Mutational analysis of a nanobody designed against a DRBM domain-containing protein

The target was a DRBM domain-containing protein from Euteleostomi: MNPISRLAQIQQAKKEKEPEYLLLSERGMPRRREFIMQVKVCGEVATGTGPNKKVAKRNAAEAMLLQLGYKASTCPQSPTEVITHYNPSLKYITPL

Starting nanobody, numbered sequentially along the chain: QVQLQESGGGLVQAGGSLRLSCTYSGQDSDMVGIGWFRQAPGKERETVATIYSGEDGTQYADAVKGRFTISRDNAKDTVYLEMNSLKPEDTAVYYCASLLVYRNRVRVDNWGQGTQVTVSS

A model of the two together, with the target as the first chain:
Amino acid sequence: MNPISRLAQIQQAKKEKEPEYLLLSERGMPRRREFIMQVKVCGEVATGTGPNKKVAKRNAAEAMLLQLGYKASTCPQSPTEVITHYNPSLKYITPL
Amino acid sequence: QVQLQESGGGLVQAGGSLRLSCTYSGQDSDMVGIGWFRQAPGKERETVATIYSGEDGTQYADAVKGRFTISRDNAKDTVYLEMNSLKPEDTAVYYCASLLVYRNRVRVDNWGQGTQVTVSS
């Protein structure tokens, strides 16, 4: 099963919000474009890159599955943003 | 490395409007966007709005949706935060920051100096 479908099925089975995808960047020369996609699941974020939006989306979903572990996990109550950790010195932003 | 300068802060009455500007300069092929952040006295700095170079790349914190608008003028290397229907709880120092992707997450690369916004009742 491809990562995009697997991530969606995990969220549906747990009755959580579906994964949210955002194109962060499209860069490079015309025939050698690089796309960067972000996926957000339960306040967790991961990114993926690829030569087109579809591959970047798949790679973002794969990264999210690895970050959450091989087994479907429940949405963390304190996601990667662990809000108590957010401050300028940590340099990660709170995902919106 | 990108350098950022905020301007446009000030004192405004509740219900008023203000536009912040963030002019950025320098070279960074890794930058994916610009974010606005704010820090009220005694509170943690929080993300307000982000703008990325990808299509439909704007995002907003729930507290400001419908009231604030982030936009970019690429000809001027400037990002704006249009703030409408301001409330006293919007009082904070506002920072702009360059954003990049590092280890699968969006991170701040550089911060601006900050500009004070004070909303009086």
């Amino acid at each position: 099963m491809n990562p995009i479908s697997r991530l969606a099925q995990i969220q549906q089975a747990k009755k959580e919000k579906e994964p949210e995808y955002l194109l962060l960047s499209e860069r490079g020369m015309p025939r050698r474009r690089e796309f960067i996609m972000q996926v957000k699941v339960c306040g967790e974020v991961a990114t993926g890159t690829g030569p087109n939006k579809k591959v970047a989306k798949r790679n973002a979903a794969e990264a999210m599955l690895l970050q959450l572990g091989y087994k479907a996990s429940t949405c963390p109550q304190s996601p990667t943003e662990v809000i108590t950790h957010y401050n300028p010195s940590l340099k990660y932003i709170t995902p919106l | 490395q990108v350098q950022l300068q905020e301007s446009g802060g000030g004192l405004v009455q509740a219900g008023g409007s203000l536009r912040l500007s963030c002019t950025y300069s320098g070279q960074d092929s890794d930058m994916v966007g610009i974010g606005w952040f704010r820090q009220a006295p005694g509170k943690e700095r929080e993300t307000v709005a982000t703008i990325y170079s990808g299509e439909d790349g704007t995002q907003y914190a729930d507290a400001v949706k419908g009231r604030f608008t982030i936009s970019r003028d690429n000809a001027k290397d400037t990002v704006y935060l249009e703030m409408n229907s301001l409330k006293p709880e919007d009082t904070a120092v506002y920072y702009c920051a360059s954003l990049l992707v590092y280890r699968n997450r969006v991170r701040v690369d550089n911060w601006g100096q900050g500009t004070q916004v004070t909303v009086s009742s």

All structures and effects described here were computed, and none came from measurement.

The first design combined V32G in CDR1 with N104L in CDR3. In the starting nanobody, V32 rested against target S25 and N104 hydrogen-bonded to target T47. Predicted binding was greatly reduced, and no reliable complex was obtained. Lost packing at position 32 or the loss of a polar group at 104 could have been responsible.

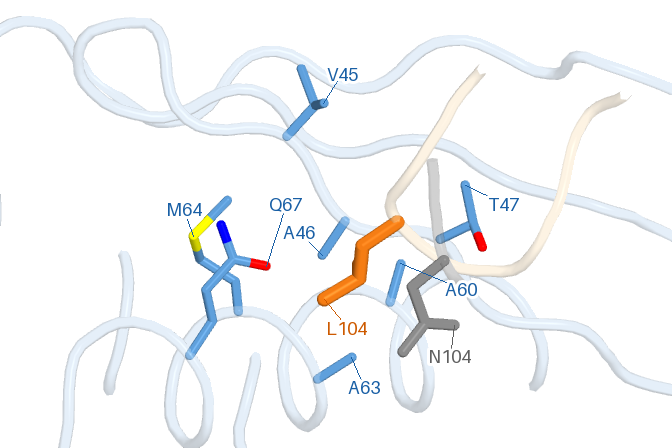
N104L overlaid on the starting pose near target T47, A63 and Q67, with the old side chain gray, the new one orange and target residues blue. Here and below, any dashes link polar atoms that lie close in one sampled model; the description keeps to bonds found in a majority of the models.

Two CDR3 mutations, L99Y and R105G, replaced residues that lay against target I93 and Y92, respectively. The calculation strongly disfavored the pair and could not place the nanobody with confidence. Tyrosine may have crowded this target loop, or glycine may have left CDR3 too flexible.

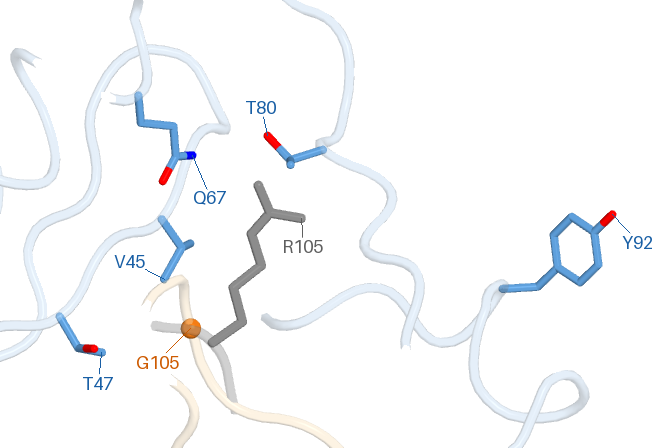
R105G with target V45, T47, Q67 and Y92.

V32I and N104H were next applied to the starting sequence, again altering the residues that met target S25 and T47. Predicted binding was improved, and this design became the current lead. H104 hydrogen-bonded with target T47, including backbone to backbone, and packed against helix residue A63, while I32 only grazed target S25, R27 and I36. Elsewhere, binder M31 gained a backbone hydrogen bond to target R27, and binder S53 traded a bond to target L24 for bonds to S25 and E26. Binder D30 lost its salt bridge to target R27, and binder Y52 its contact with target L22. Closer pairing with the target's T47 strand plausibly helped, although neither mutation was tested alone.

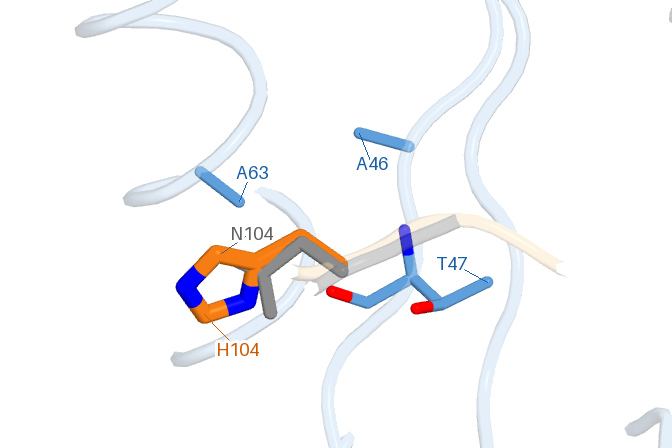
N104H with target A46, T47 and A63.

In CDR2 of the current lead, T50G was combined with Y52S. T50 had made marginal contact with target I93 and L96, and Y52 had covered target L24. Predicted affinity was much lower, with no dependable binding pose. Both mutations shortened side chains and probably left hydrophobic target surface uncovered.

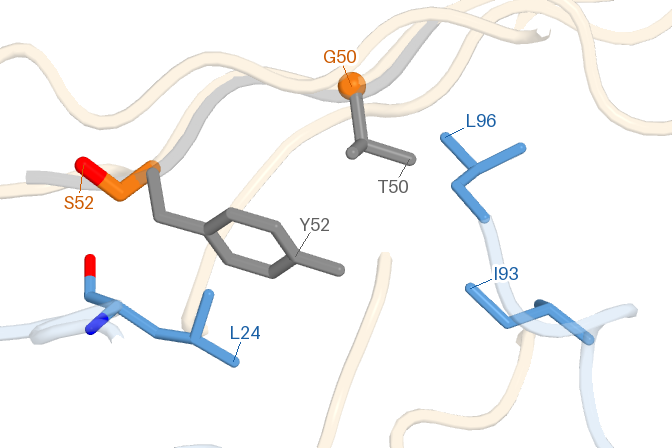
Y52S and T50G overlaid on the lead's pose, with target L24, I93 and L96.

The next design carried G54L and L99F. The backbone of G54 had hydrogen-bonded to that of target L24, and L99 had lightly touched target I93. This combination was strongly disfavored, and its orientation on the target was uncertain. Added bulk, either beside the paired backbones or near the target loop, was a possible cause.

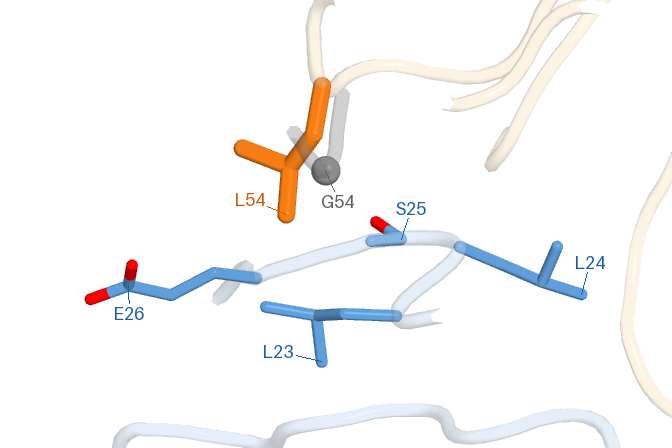
G54L beside target L23, L24, S25 and E26.

G54P was paired with R105G, changing the backbone partner of target L24 and the arginine that lay along target Y92. A large reduction in predicted binding followed, and no credible pose emerged. Proline restricts the backbone and has no amide hydrogen, so it may have disrupted strand pairing, but removal of the arginine could also have accounted for the result.

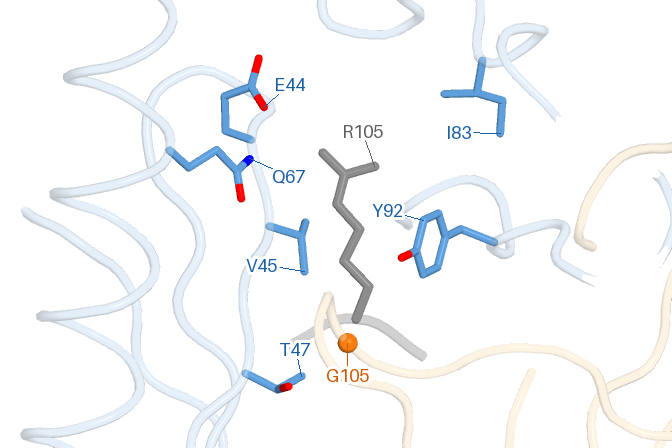
R105G overlaid on the lead's pose near target V45, T47 and Y92.

G57A added a methyl group to a CDR2 residue at the fringe of target L23 and L24. The mutation was expected to reduce affinity. A57 only brushed target L22 and L23, while the neighboring binder residue D56 lost its packing against L22 and its backbone pairing with L23. Binder S53 also lost its bond to target E26. New packing of binder Q59 on target L22 and binder V101 on target T47 apparently did not compensate. Glycine probably allowed the loop shape that held CDR2 along the target strand.

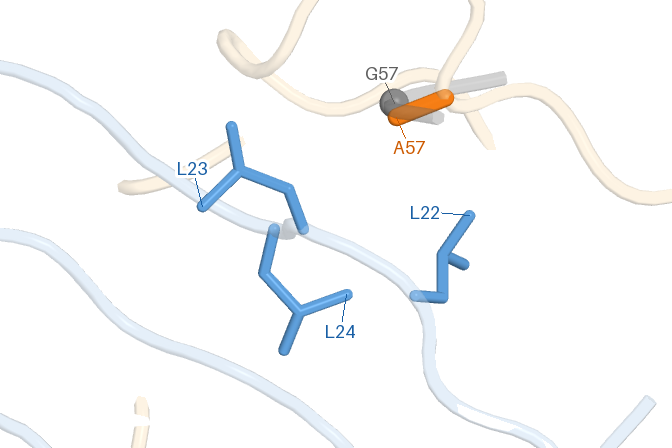
G57A with target L22, L23 and L24.

Another single mutation, I32D, replaced the isoleucine that sat loosely among target S25, R27 and I36. Predicted affinity fell sharply, and the complex could not be modelled reliably. Despite the nearby target arginine, the site seemed unsuited to a carboxylate, perhaps because partly burying a charge is costly.

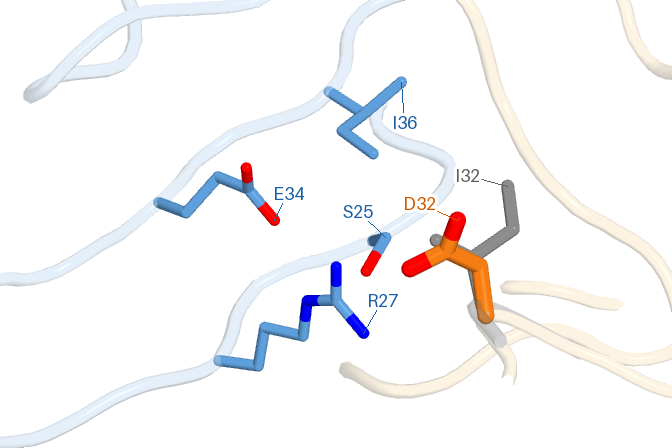
I32D overlaid on the lead's pose, with target S25, R27, E34 and I36.

D30S and R107S exchanged charged residues for serine. D30 had been in slight contact with target R27, whereas R107 had packed against target L90 and Y92 and hydrogen-bonded to the backbone of S89. The design was heavily disfavored by the calculation and had no well-defined pose. R107 had more interactions to lose, making it the likelier cause, though its effect was not isolated.

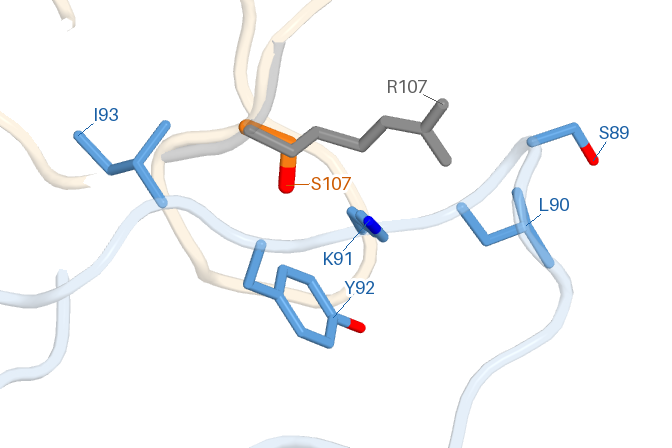
R107S overlaid on the lead's pose beside target S89, L90 and Y92.

S29T was introduced together with Q59L. S29 had bonded through its backbone to target R27, and Q59 had hydrogen-bonded to target Q38 while touching L96. Predicted affinity was higher, and both mutations were kept in the current lead. T29 retained the bond to target R27. L59 gave up the bond to target Q38 and packed against L22 and L96, while binder V106 lost its backbone pairing with target I93. A nonpolar side chain meeting the target leucines offered a reasonable explanation, but T29 may also have contributed.

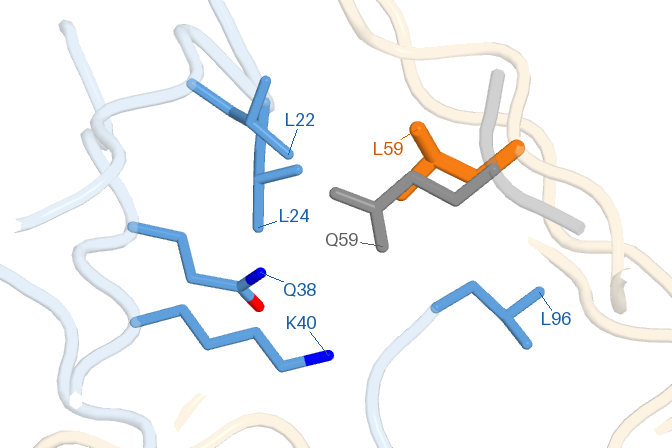
Q59L with target L22, L24, Q38 and L96.

G57N and L99M altered residues with only glancing contacts, the former with target L23 and L24 and the latter with target I93. Predicted binding was markedly reduced. N57 made no persistent target contact, and M99 still scarcely reached I93. Binder S53 lost its bonds to target S25 and E26, binder I32 shifted from target I36 to L24 and S25, and binder V108 gained packing on target I93. As with G57A, replacing the glycine may have distorted CDR2, although a role for methionine could not be excluded.

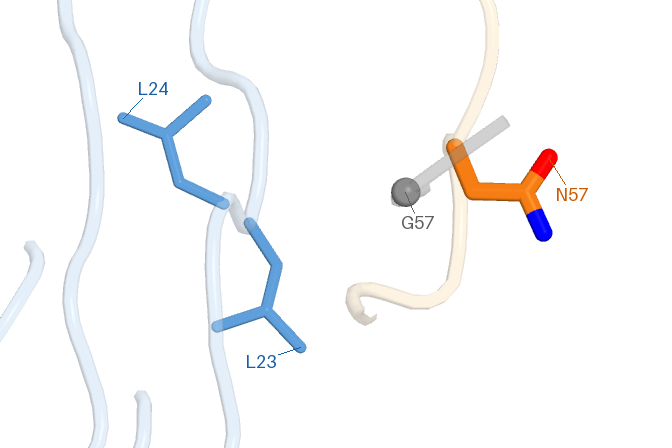
G57N with target L23 and L24.

V101N placed an amide at a CDR3 position where valine had packed against target I36. The calculation favored this mutation, and it was added to the current lead. N101 preserved the I36 contact and formed a hydrogen bond to target T47, which also gained a bond from the backbone of binder R105. Asparagine appeared to suit this mixed surface, being compact enough to fit beside the isoleucine and polar enough to engage the threonine.

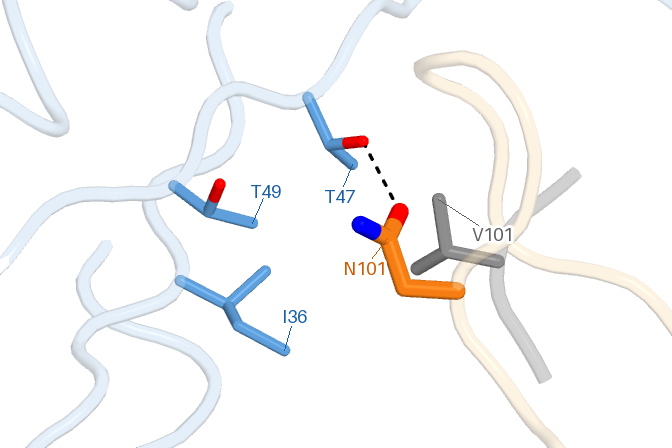
V101N with target I36, T47 and T49.

D30S was then combined with G54A, at residues that had skimmed target R27 and paired with the backbone of target L24, respectively. Predicted binding was essentially unchanged, and the mutations were not retained. S30 made a backbone hydrogen bond to R27. A54 kept the pairing and packed against target L23 and L24, and binder S53 also paired with L24. These gains may have been offset by the loss of contacts from binder I32, E55 and D56 to target I36, K53 and L22, respectively. The result suggested that D30S was tolerable, further implicating R107S in the earlier decline.

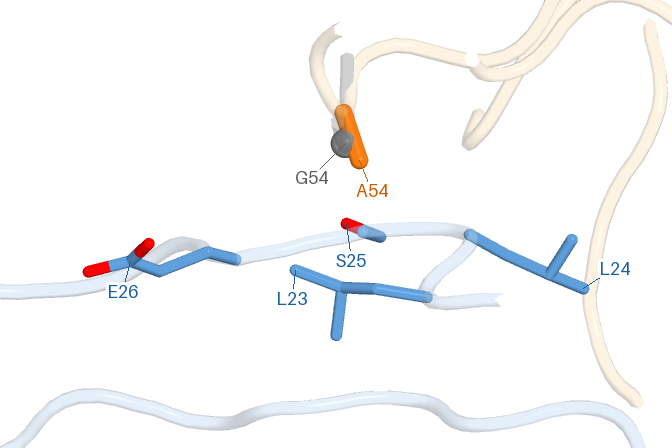
G54A beside target L23, L24, S25 and E26.

In another pairing, D30S accompanied S53E. D30 had lain at the edge of target R27, and S53 had hydrogen-bonded to target S25. Predicted affinity was far lower, and no trustworthy pose was found. Because D30S had been tolerated alongside G54A, suspicion fell on the longer, charged side chain at position 53.

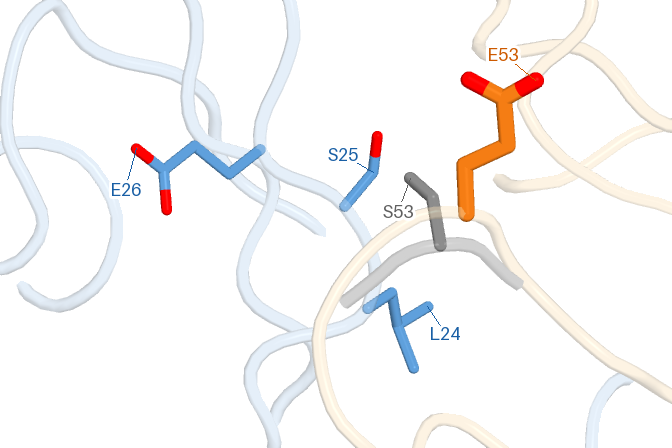
S53E overlaid on the lead's pose near target L24, S25 and E26.

I32L and Y52H changed the side chains that rested on target I36 and L24. Together they were expected to reduce affinity substantially, and the binding geometry was unresolved. Leucine lacks the beta branching of valine and isoleucine, and histidine is smaller and more polar than tyrosine, so either might have fitted the hydrophobic face of the target strands less well.

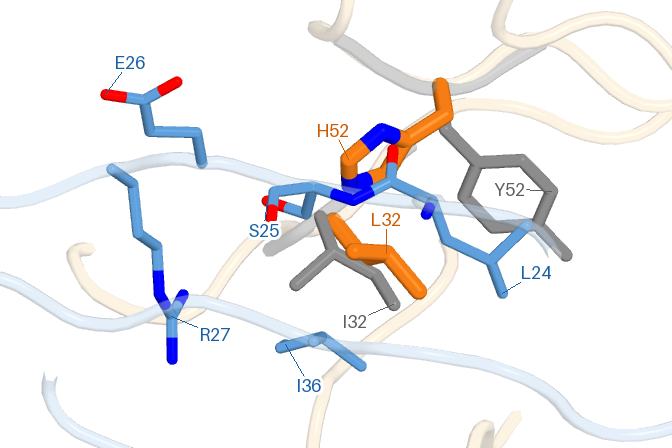
I32L and Y52H overlaid on the lead's pose, with target L24, S25, R27 and I36.

I32W was tested with H104V. I32 had contacted target I36, while H104 had hydrogen-bonded with target T47 and leaned on A63. The calculation strongly disfavored this design and gave no convincing complex. Tryptophan may have been too large for its site, and valine may not have reproduced the fit of histidine between strand and helix.

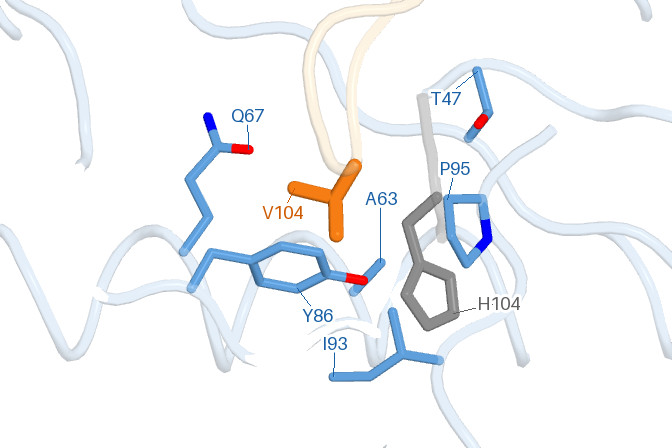
H104V with target T47, A63 and Q67.

S53E and G57A were combined within CDR2, where S53 had bonded to target S25 and G57 had just reached target L23. Predicted binding was reduced. E53 kept a bond to S25, paired with the backbone of target L24 and formed a salt bridge with target R27, while A57 packed against target L22. However, binder E55 lost its salt bridge to target K53, and binder I32 and D56 lost their packing on target I36 and L22. Glutamate could thus be accommodated in this setting, but the pair seemed to unsettle its neighbors. G57A, already disfavored alone, may have explained some or all of the decline.

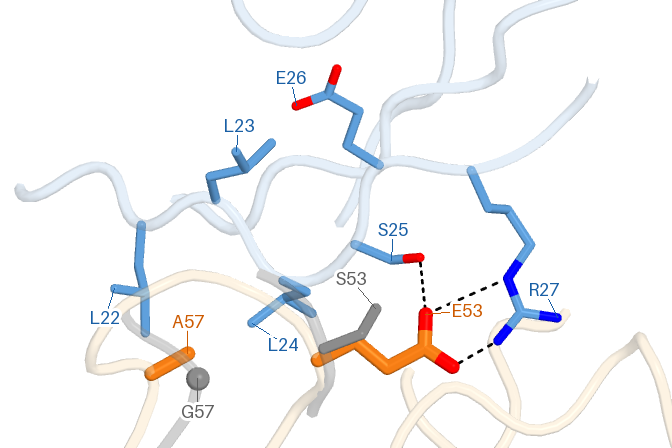
S53E and G57A along target residues L22 to R27.

T29G and N101D replaced a residue whose backbone bonded to target R27 and the asparagine that engaged target I36 and T47. Predicted affinity dropped steeply, and the nanobody had no reliable placement. Aspartate resembles asparagine in shape but is charged and lacks its side-chain hydrogen-bond donor, which may have mattered here. Glycine might also have loosened CDR1.

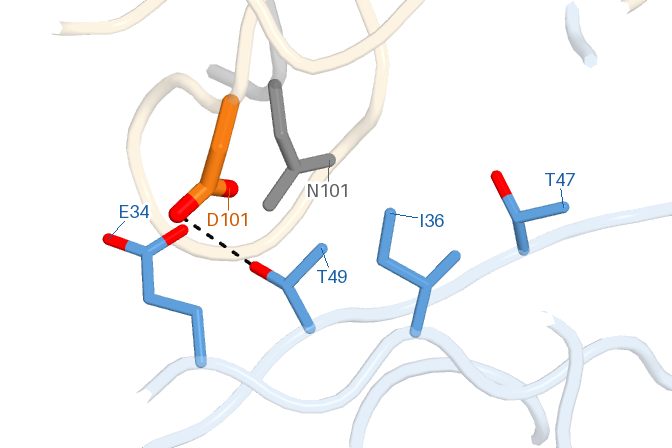
N101D with target E34, I36, T47 and T49.

The best design overall carried S29T, V32I, Q59L, V101N and N104H. Its predicted binding was greatly improved over the starting nanobody, and its interface was modelled with moderate confidence.

Final sequence: QVQLQESGGGLVQAGGSLRLSCTYSGQDTDMIGIGWFRQAPGKERETVATIYSGEDGTLYADAVKGRFTISRDNAKDTVYLEMNSLKPEDTAVYYCASLLNYRHRVRVDNWGQGTQVTVSS

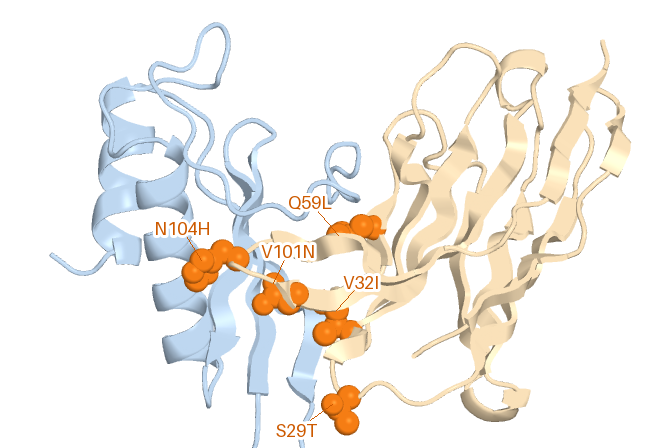
The final complex, with the target pale blue, the binder pale orange and side chains that differ from the start as orange spheres.

Overall, the predictions favored a binder that paired its backbone with the target's strands and covered nearby hydrophobic residues. In CDR2, G54 and D56 paired with target L24 and L23, supported by aromatic Y52 on target L24, small polar S53 at target S25, acidic E55 at target K53 and nonpolar L59 on target L96. In CDR3, the calculation favored H104 against target T47 and A63, and a neutral amide at 101 between target I36 and T47, the only gain traced to a single mutation. CDR1 contributed the T29 backbone at target R27 and a beta-branched hydrophobic residue at 32 against target I36. Binder F37 and V108 covered target I93, and binder T47 met target T94 and L96, though these positions were not varied.

The clearest binder changes to avoid, according to the predictions, were aspartate at 32 and alanine in place of glycine at 57. Other warnings came only from paired mutations and were less certain: glycine, leucine or tryptophan at 32, leucine or proline at 54, glutamate at 53, aspartate at 101, aliphatic residues at 104, and replacement of Y52, L99, R105 or R107.